The target was 7,8-dihydroneopterin aldolase from Spiribacter, an enzyme of folate biosynthesis. The sequence used was: MDTVFLQGLELRAVIGVHDWERAFAQRLRVDLRLSVDTAPAARSDALEDAVDYARLAEALTRTAAESSYQLIETLADRLAMQALDNPAVQRVQLTLHKPGAVPAAQGVGVTIERSQQEAL

The starting design was a minibinder of 72 residues: SEEAEKRGLKAFLEMLQKHIAKNFTYAEVQQILAFYQAQLKENEEEPEKEQGVIQAIRDIIAFLEKYLKENQ

Backbone model:
């Protein structure tokens, strides 16, 4: 299964449990790996047969900007499910990075996997 | 938006200026300072459209640094 990826997508979201974390929308980063068959797009050379990663990036950005979850696990799950709204995407691996959340670390994050088959 | 983020940060600073000792321990203030120092670094990497947010974060840091020094 081929992979289409989006790396280093910058988002803003209100996220966290502490009052000081929730005062403004923090900068987050998302890496996506989408399992998809790319042969149809390669045969047709037509955009409608490919994953529209630009439109996906815009949708994820809007979803994050409108969200106010406490847990990064919740936001990551929501974003991964949004990537699966395209039925051509068989599986998504999503890593959500929360930089600056733990001062002794470069950041914290979560990596999740979701698939169309698991959502039957 | 940048204006909504600035407004939230300014409101938080106002709460700190009035109620910091009631709401937070010294150790928690140290954690808040470290958090905003990390946020400053993250936001300074987008220089041209984030100046108001960056300044609001700097104002919080300056207040917390002064508070911690005075309440040691």
């Amino acid at each position: 299964m081929d992979t289409v990826f989006l790396q280093g997508l910058e988002l803003r979201a209100v996220i966290g449990v502490h009052d000081w974390e929730r005062a403004f929308a923090q900068r987050l980063r998302v890496d996506l790996r989408l399992s998809v068959d790319t042969a149809p797009a390669a045969r047709s050379d037509a955009l409608e047969d490919a994953v529209d990663y630009a439109r996906l990036a815009e949708a994820l950005t809007r979803t994050a900007a409108e969200s106010s979850y406490q847990l990064i696990e919740t936001l990551a799950d929501r974003l991964a499910m949004q990537a699966l709204d395209n039925p051509a995407v068989q599986r998504v691996q999503l890593t959500l990075h929360k930089p600056g959340a733990v001062p002794a670390a470069q950041g914290v994050g979560v990596t999740i996997e979701r698939s169309q088959q698991e959502a039957l | 938006s940048e204006e909504a983020e600035k407004r939230g940060l300014k409101a938080f600073l106002e709460m700190l200026q009035k109620h910091i000792a009631k709401n937070f321990t010294y150790a928690e203030v140290q954690q808040i300072l470290a958090f905003y120092q990390a946020q400053l670094k993250e936001n300074e990497e987008e220089p041209e459209k984030e100046q108001g947010v960056i300044q609001a974060i700097r104002d919080i840091i300056a207040f917390l640094e002064k508070y911690l020094k005075e309440n040691q």

The site on the target comprised a helical stretch bearing Asp19, Trp20 and Glu21, a loop from Ala23 to Ala25, the strand residues Arg12, Gln26 and Arg27, and the loop residues Pro99, Gly100 and Pro103. The binder approached it mainly with its first two helices. All structures and binding outcomes described here were computed, and none was measured. Below, residues belong to the binder unless assigned to the target.

The first trial put aspartate in place of Glu5 and isoleucine in place of Glu42. With both adopted, the binder was predicted to bind far more tightly, and it became the current lead. In the first helix, Asp5 kept its packing on target Phe24 and Ala25 and added a hydrogen bond to the latter's backbone. In the second, Ile42 retained a backbone hydrogen bond to target Arg27 and now packed against that residue as well as target Pro99. Either substitution could have carried the gain.

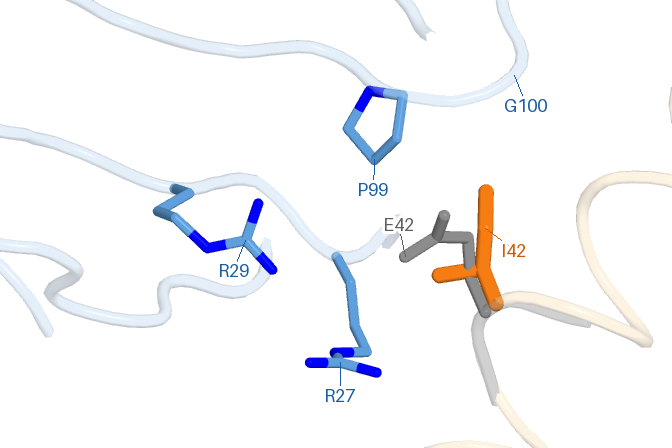
Isoleucine in place of Glu42 near target Arg27 and Pro99, with the old side chain gray, the new one orange and target residues blue. Each close-up shows one of several predicted models, with close polar atoms joined by dashes; the description keeps to bonds found in a majority of the models.

Taking the current lead as the baseline, isoleucine in place of Asp5 with tyrosine in place of Gln31 left predicted affinity about the same, and neither was kept. Tyr31 reached target Trp20 and Pro103 and hydrogen-bonded to the backbone of target Ala101. These gains may have been offset, since position 5 lost its hydrogen bond and Phe35 lost contact with target Phe24 and Gln26.

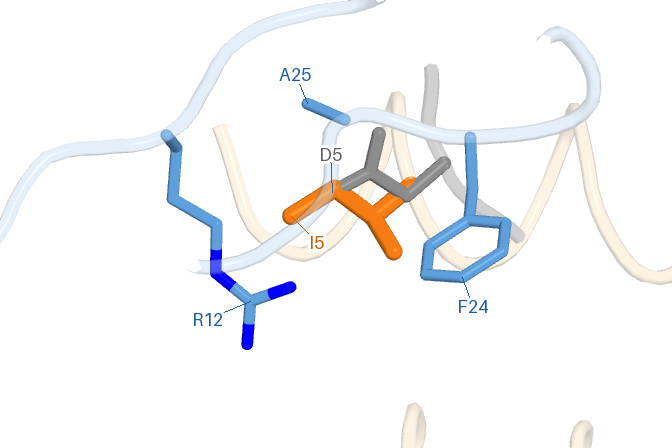
Isoleucine in place of Asp5, beside target Arg12, Phe24 and Ala25.

The third trial combined glutamate in place of Ala34, glutamate in place of Ile42 and valine in place of Ile61. Computed affinity declined steeply. The variant could not be placed reliably on the target, leaving no contacts to compare. Possibly the carboxylates were ill-suited to positions that had rested on the nonpolar target residues Pro103 and Pro99.

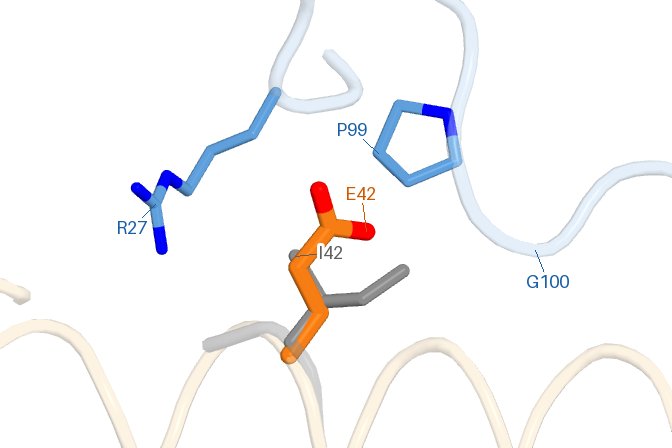
Glutamate in place of Ile42, laid onto the earlier design's pose near target Arg27 and Pro99.

Together, lysine in place of Gln39, leucine in place of Ile42 and valine in place of Ile61 greatly weakened the modelled interaction. The binder adopted a different pose, in which position 39 had left target Phe24 and only grazed target Asp19, while Leu42 made no lasting contact. Position 61, in the third helix, had no stable contact before or after, although an indirect effect remained possible.

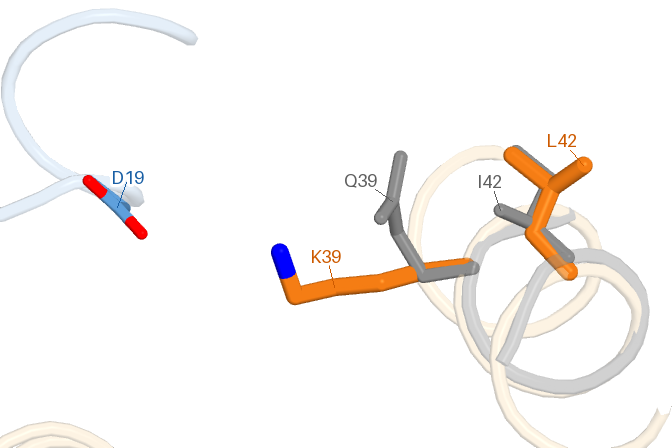
Leucine in place of Ile42 and lysine in place of Gln39, with target Asp19 drawn and the old binder laid onto the new pose.

With arginine in place of Gly8, tryptophan in place of the binder's Phe24 and glutamine in place of Ile42, the design was expected to bind more loosely. Arg8 gained a hydrogen bond to the backbone of target Ala23, and Trp24 still lay against target Trp20. Gln42, however, lost both the packing and the backbone hydrogen bond with target Arg27, a plausible source of the decline.

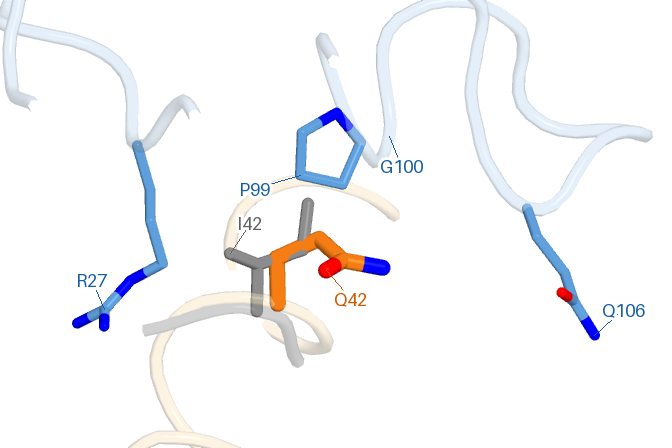
Glutamine in place of Ile42, near target Arg27, Pro99 and Gly100.

Relative to the current lead, tyrosine in place of the binder's Phe24 raised predicted affinity and was carried forward. This loop residue had touched only target Trp20. Tyrosine preserved that contact while also packing against target Asp19 and hydrogen-bonding to it, so its hydroxyl probably suited a spot where an acid adjoins an aromatic ring. Elsewhere, Glu46 gained a salt bridge with target Arg12.

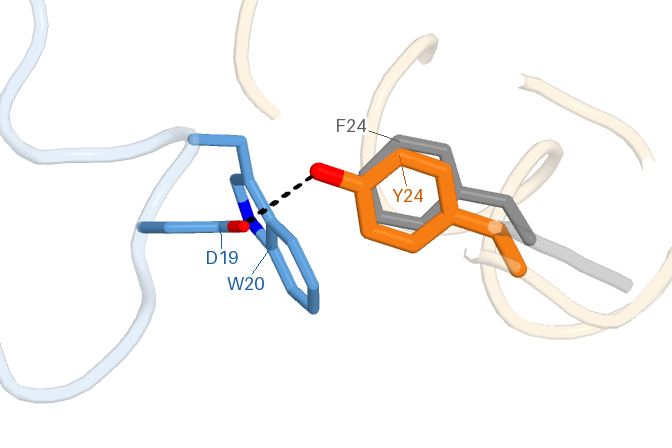
Tyrosine in place of the binder's Phe24, beside target Asp19 and Trp20.

In the seventh trial, lysine in place of Asn23 gave a computed affinity on par with the current lead, which stood. The asparagine, at the end of the first helix, had made no persistent contact, whereas lysine formed a salt bridge with target Asp19. Exposed ion pairs often barely repay the cost of shedding water, which may have applied here.

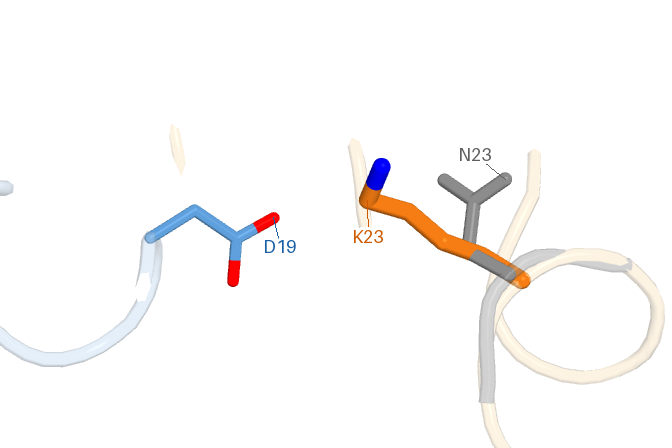
Lysine in place of Asn23, with target Asp19.

Arginine in place of Glu45 left the predicted interaction essentially unchanged and was not retained. The glutamate, in the second helix, had only brushed target Arg27, and arginine found no stable partner, suggesting a peripheral position.

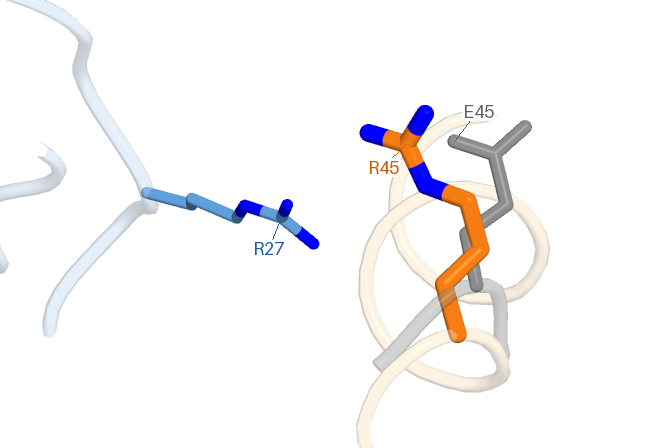
Arginine in place of Glu45, with target Arg27.

Given arginine in place of Leu9 and valine in place of Ile42, the binder was predicted to bind far more loosely. Val42 kept the same partners as isoleucine. Arg9 still touched target Phe24 and made a backbone-to-backbone hydrogen bond with target Ala23, but Asp5 lost its hold on target Phe24 and Ala25. The long, charged arginine may have displaced the first helix, although the two substitutions were not separated.

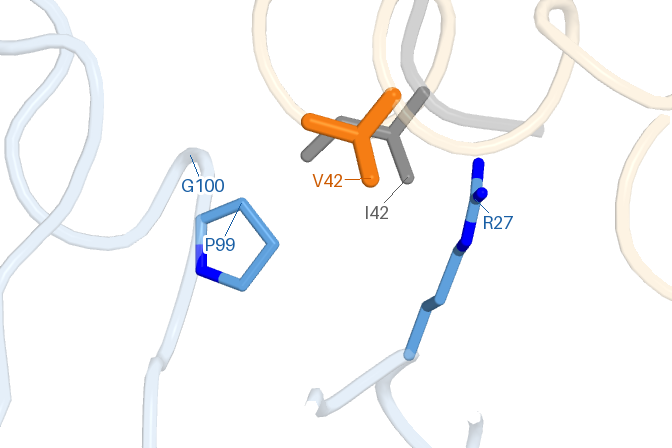
Valine in place of Ile42, near target Arg27, Pro99 and Gly100.

Against the current lead, arginine in place of Tyr24 with serine in place of Glu50 kept modelled affinity at baseline, and the pair was set aside. Arg24 formed a salt bridge with target Asp19 but left target Trp20, while Ser50 gave up a salt bridge with target Arg12. New packing by Phe12 on target Asp19 and by Glu28 on target Trp20 may have compensated.

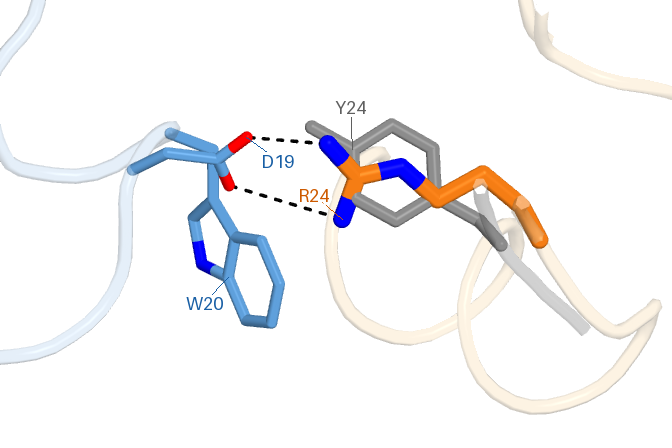
Arginine in place of Tyr24, beside target Asp19 and Trp20.

The eleventh trial put proline in place of Ile42 and aspartate in place of Glu45, and affinity declined in silico. Position 42 lost its contacts with target Arg27 and Pro99, and Asn43 lost its hydrogen bond to target Arg12. Proline lacks an amide hydrogen and aspartate is a poor helix former, so either might have distorted this end of the second helix.

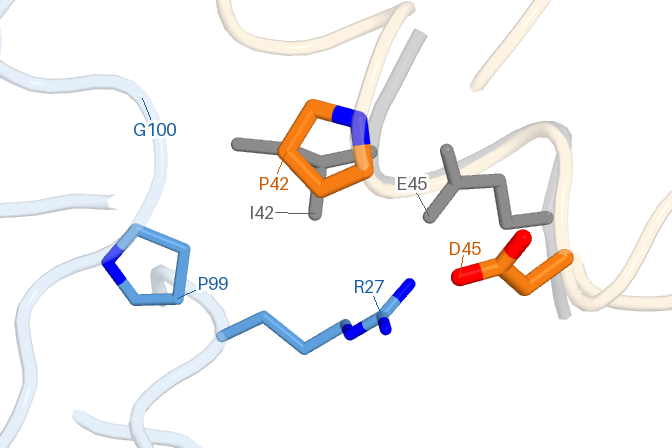
Proline in place of Ile42 and aspartate in place of Glu45, with target Arg27 and Pro99.

The predicted effect of tyrosine in place of Gln39 was a weaker interaction. Glutamine had packed on target Phe24, and tyrosine added contact with target Gln26 and a hydrogen bond to the backbone of target Arg27. Yet Ile42 lost its grip on that arginine, and Asn43 its bond to target Arg12. The larger ring apparently made its contacts at its neighbours' expense.

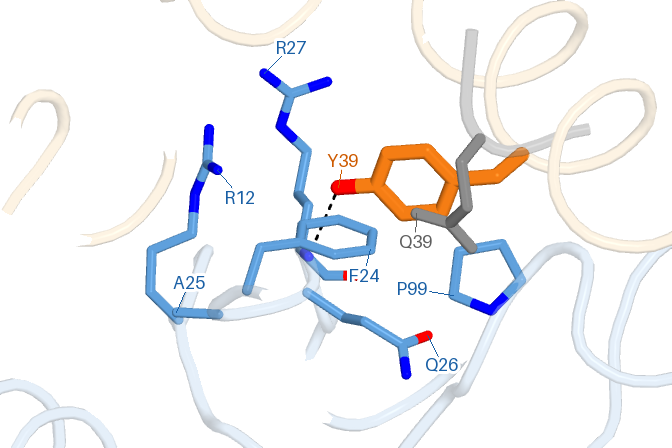
Tyrosine in place of Gln39, near target Phe24, Gln26 and Arg27.

The next trial introduced tyrosine in place of Phe12, lysine in place of Asn23 and alanine in place of Glu46. This variant was predicted to bind more tightly and became the current lead. Tyr12 packed on target Trp20 and Ala23 as phenylalanine had, and Lys23 again paired with target Asp19. In the loop, Ala46 still touched target Arg27, giving up salt bridges with target Arg12 and Arg27 but removing a negative charge near target Glu10. Hydrogen bonding to target Arg27 passed from Ile42 to Asn43 and Glu48. Since Lys23 alone had been neutral, the gain probably required at least one of the other substitutions, perhaps through relief of charge repulsion.

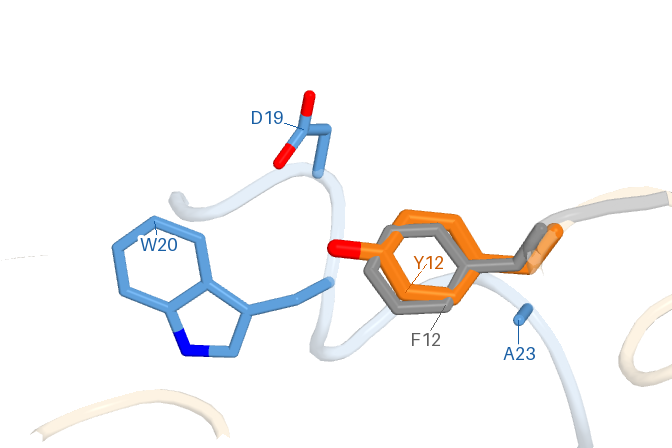
Tyrosine in place of Phe12, beside target Asp19, Trp20 and Ala23.

From this new baseline, valine in place of Leu9 held predicted affinity level and was not kept. The smaller hydrophobic side chain still reached target Phe24, which appeared to be sufficient.

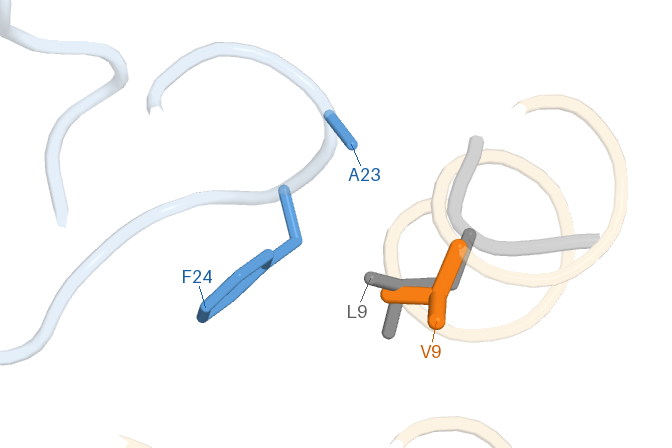
Valine in place of Leu9, beside target Ala23 and Phe24.

With aspartate in place of Glu50, computed affinity was comparable to that of the current lead, which was retained. The shorter loop residue kept the salt bridge with target Arg12 and added another with target Arg27. The contacts did not explain why this brought no benefit.

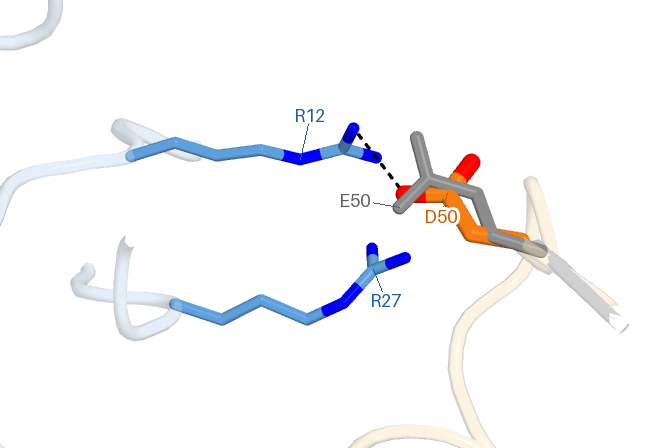
Aspartate in place of Glu50, with target Arg12 and Arg27.

Histidine in place of Lys23 made little difference to the predicted interaction, and lysine stayed. A hydrogen bond to target Asp19 replaced the salt bridge, in keeping with the earlier indication that this position tolerated different polar side chains.

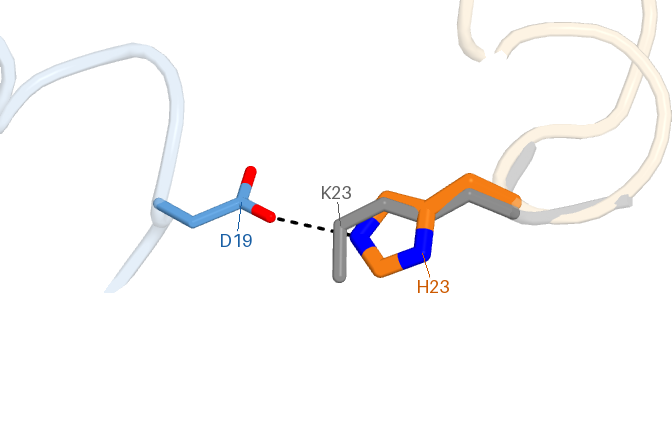
Histidine in place of Lys23, with target Asp19.

The best design overall came from the thirteenth trial and carried Asp5, Tyr12, Lys23, Tyr24, Ile42 and Ala46. Its interface was modelled with confidence, and it was predicted to bind far better than the starting design. Its sequence was: SEEADKRGLKAYLEMLQKHIAKKYTYAEVQQILAFYQAQLKINEEAPEKEQGVIQAIRDIIAFLEKYLKENQ

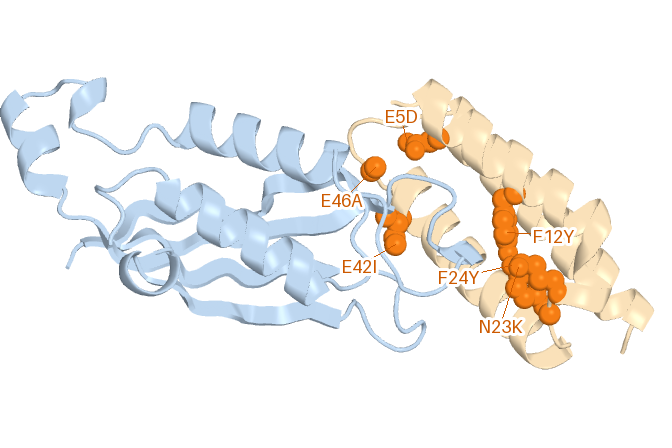
The whole final complex, with the target pale blue, the binder pale orange and the side chains that differ from the start as orange spheres.

Taken together, the predictions favored a largely aromatic and aliphatic cover over target Trp20 and Phe24, supplied by Leu9, Tyr12, Ile32, Phe35 and Tyr36, although the last three were never varied. Beside target Asp19, they preferred tyrosine to phenylalanine at position 24, with arginine comparable in a paired substitution. Aspartate at position 5, bonded to the backbone of target Ala25, was favored together with isoleucine at position 42, packed against target Arg27 and Pro99. Every variant that replaced Ile42 fared worse, though each also carried other changes. Alanine was favored in combination at position 46, near target Glu10, while positions 23 and 50 were permissive.

The predictions argued against tyrosine at position 39 and, less directly, against arginine at position 9, proline in the second helix and acids facing the target's prolines. An added hydrogen bond or salt bridge did not reliably improve predicted binding, particularly when established contacts were lost alongside it.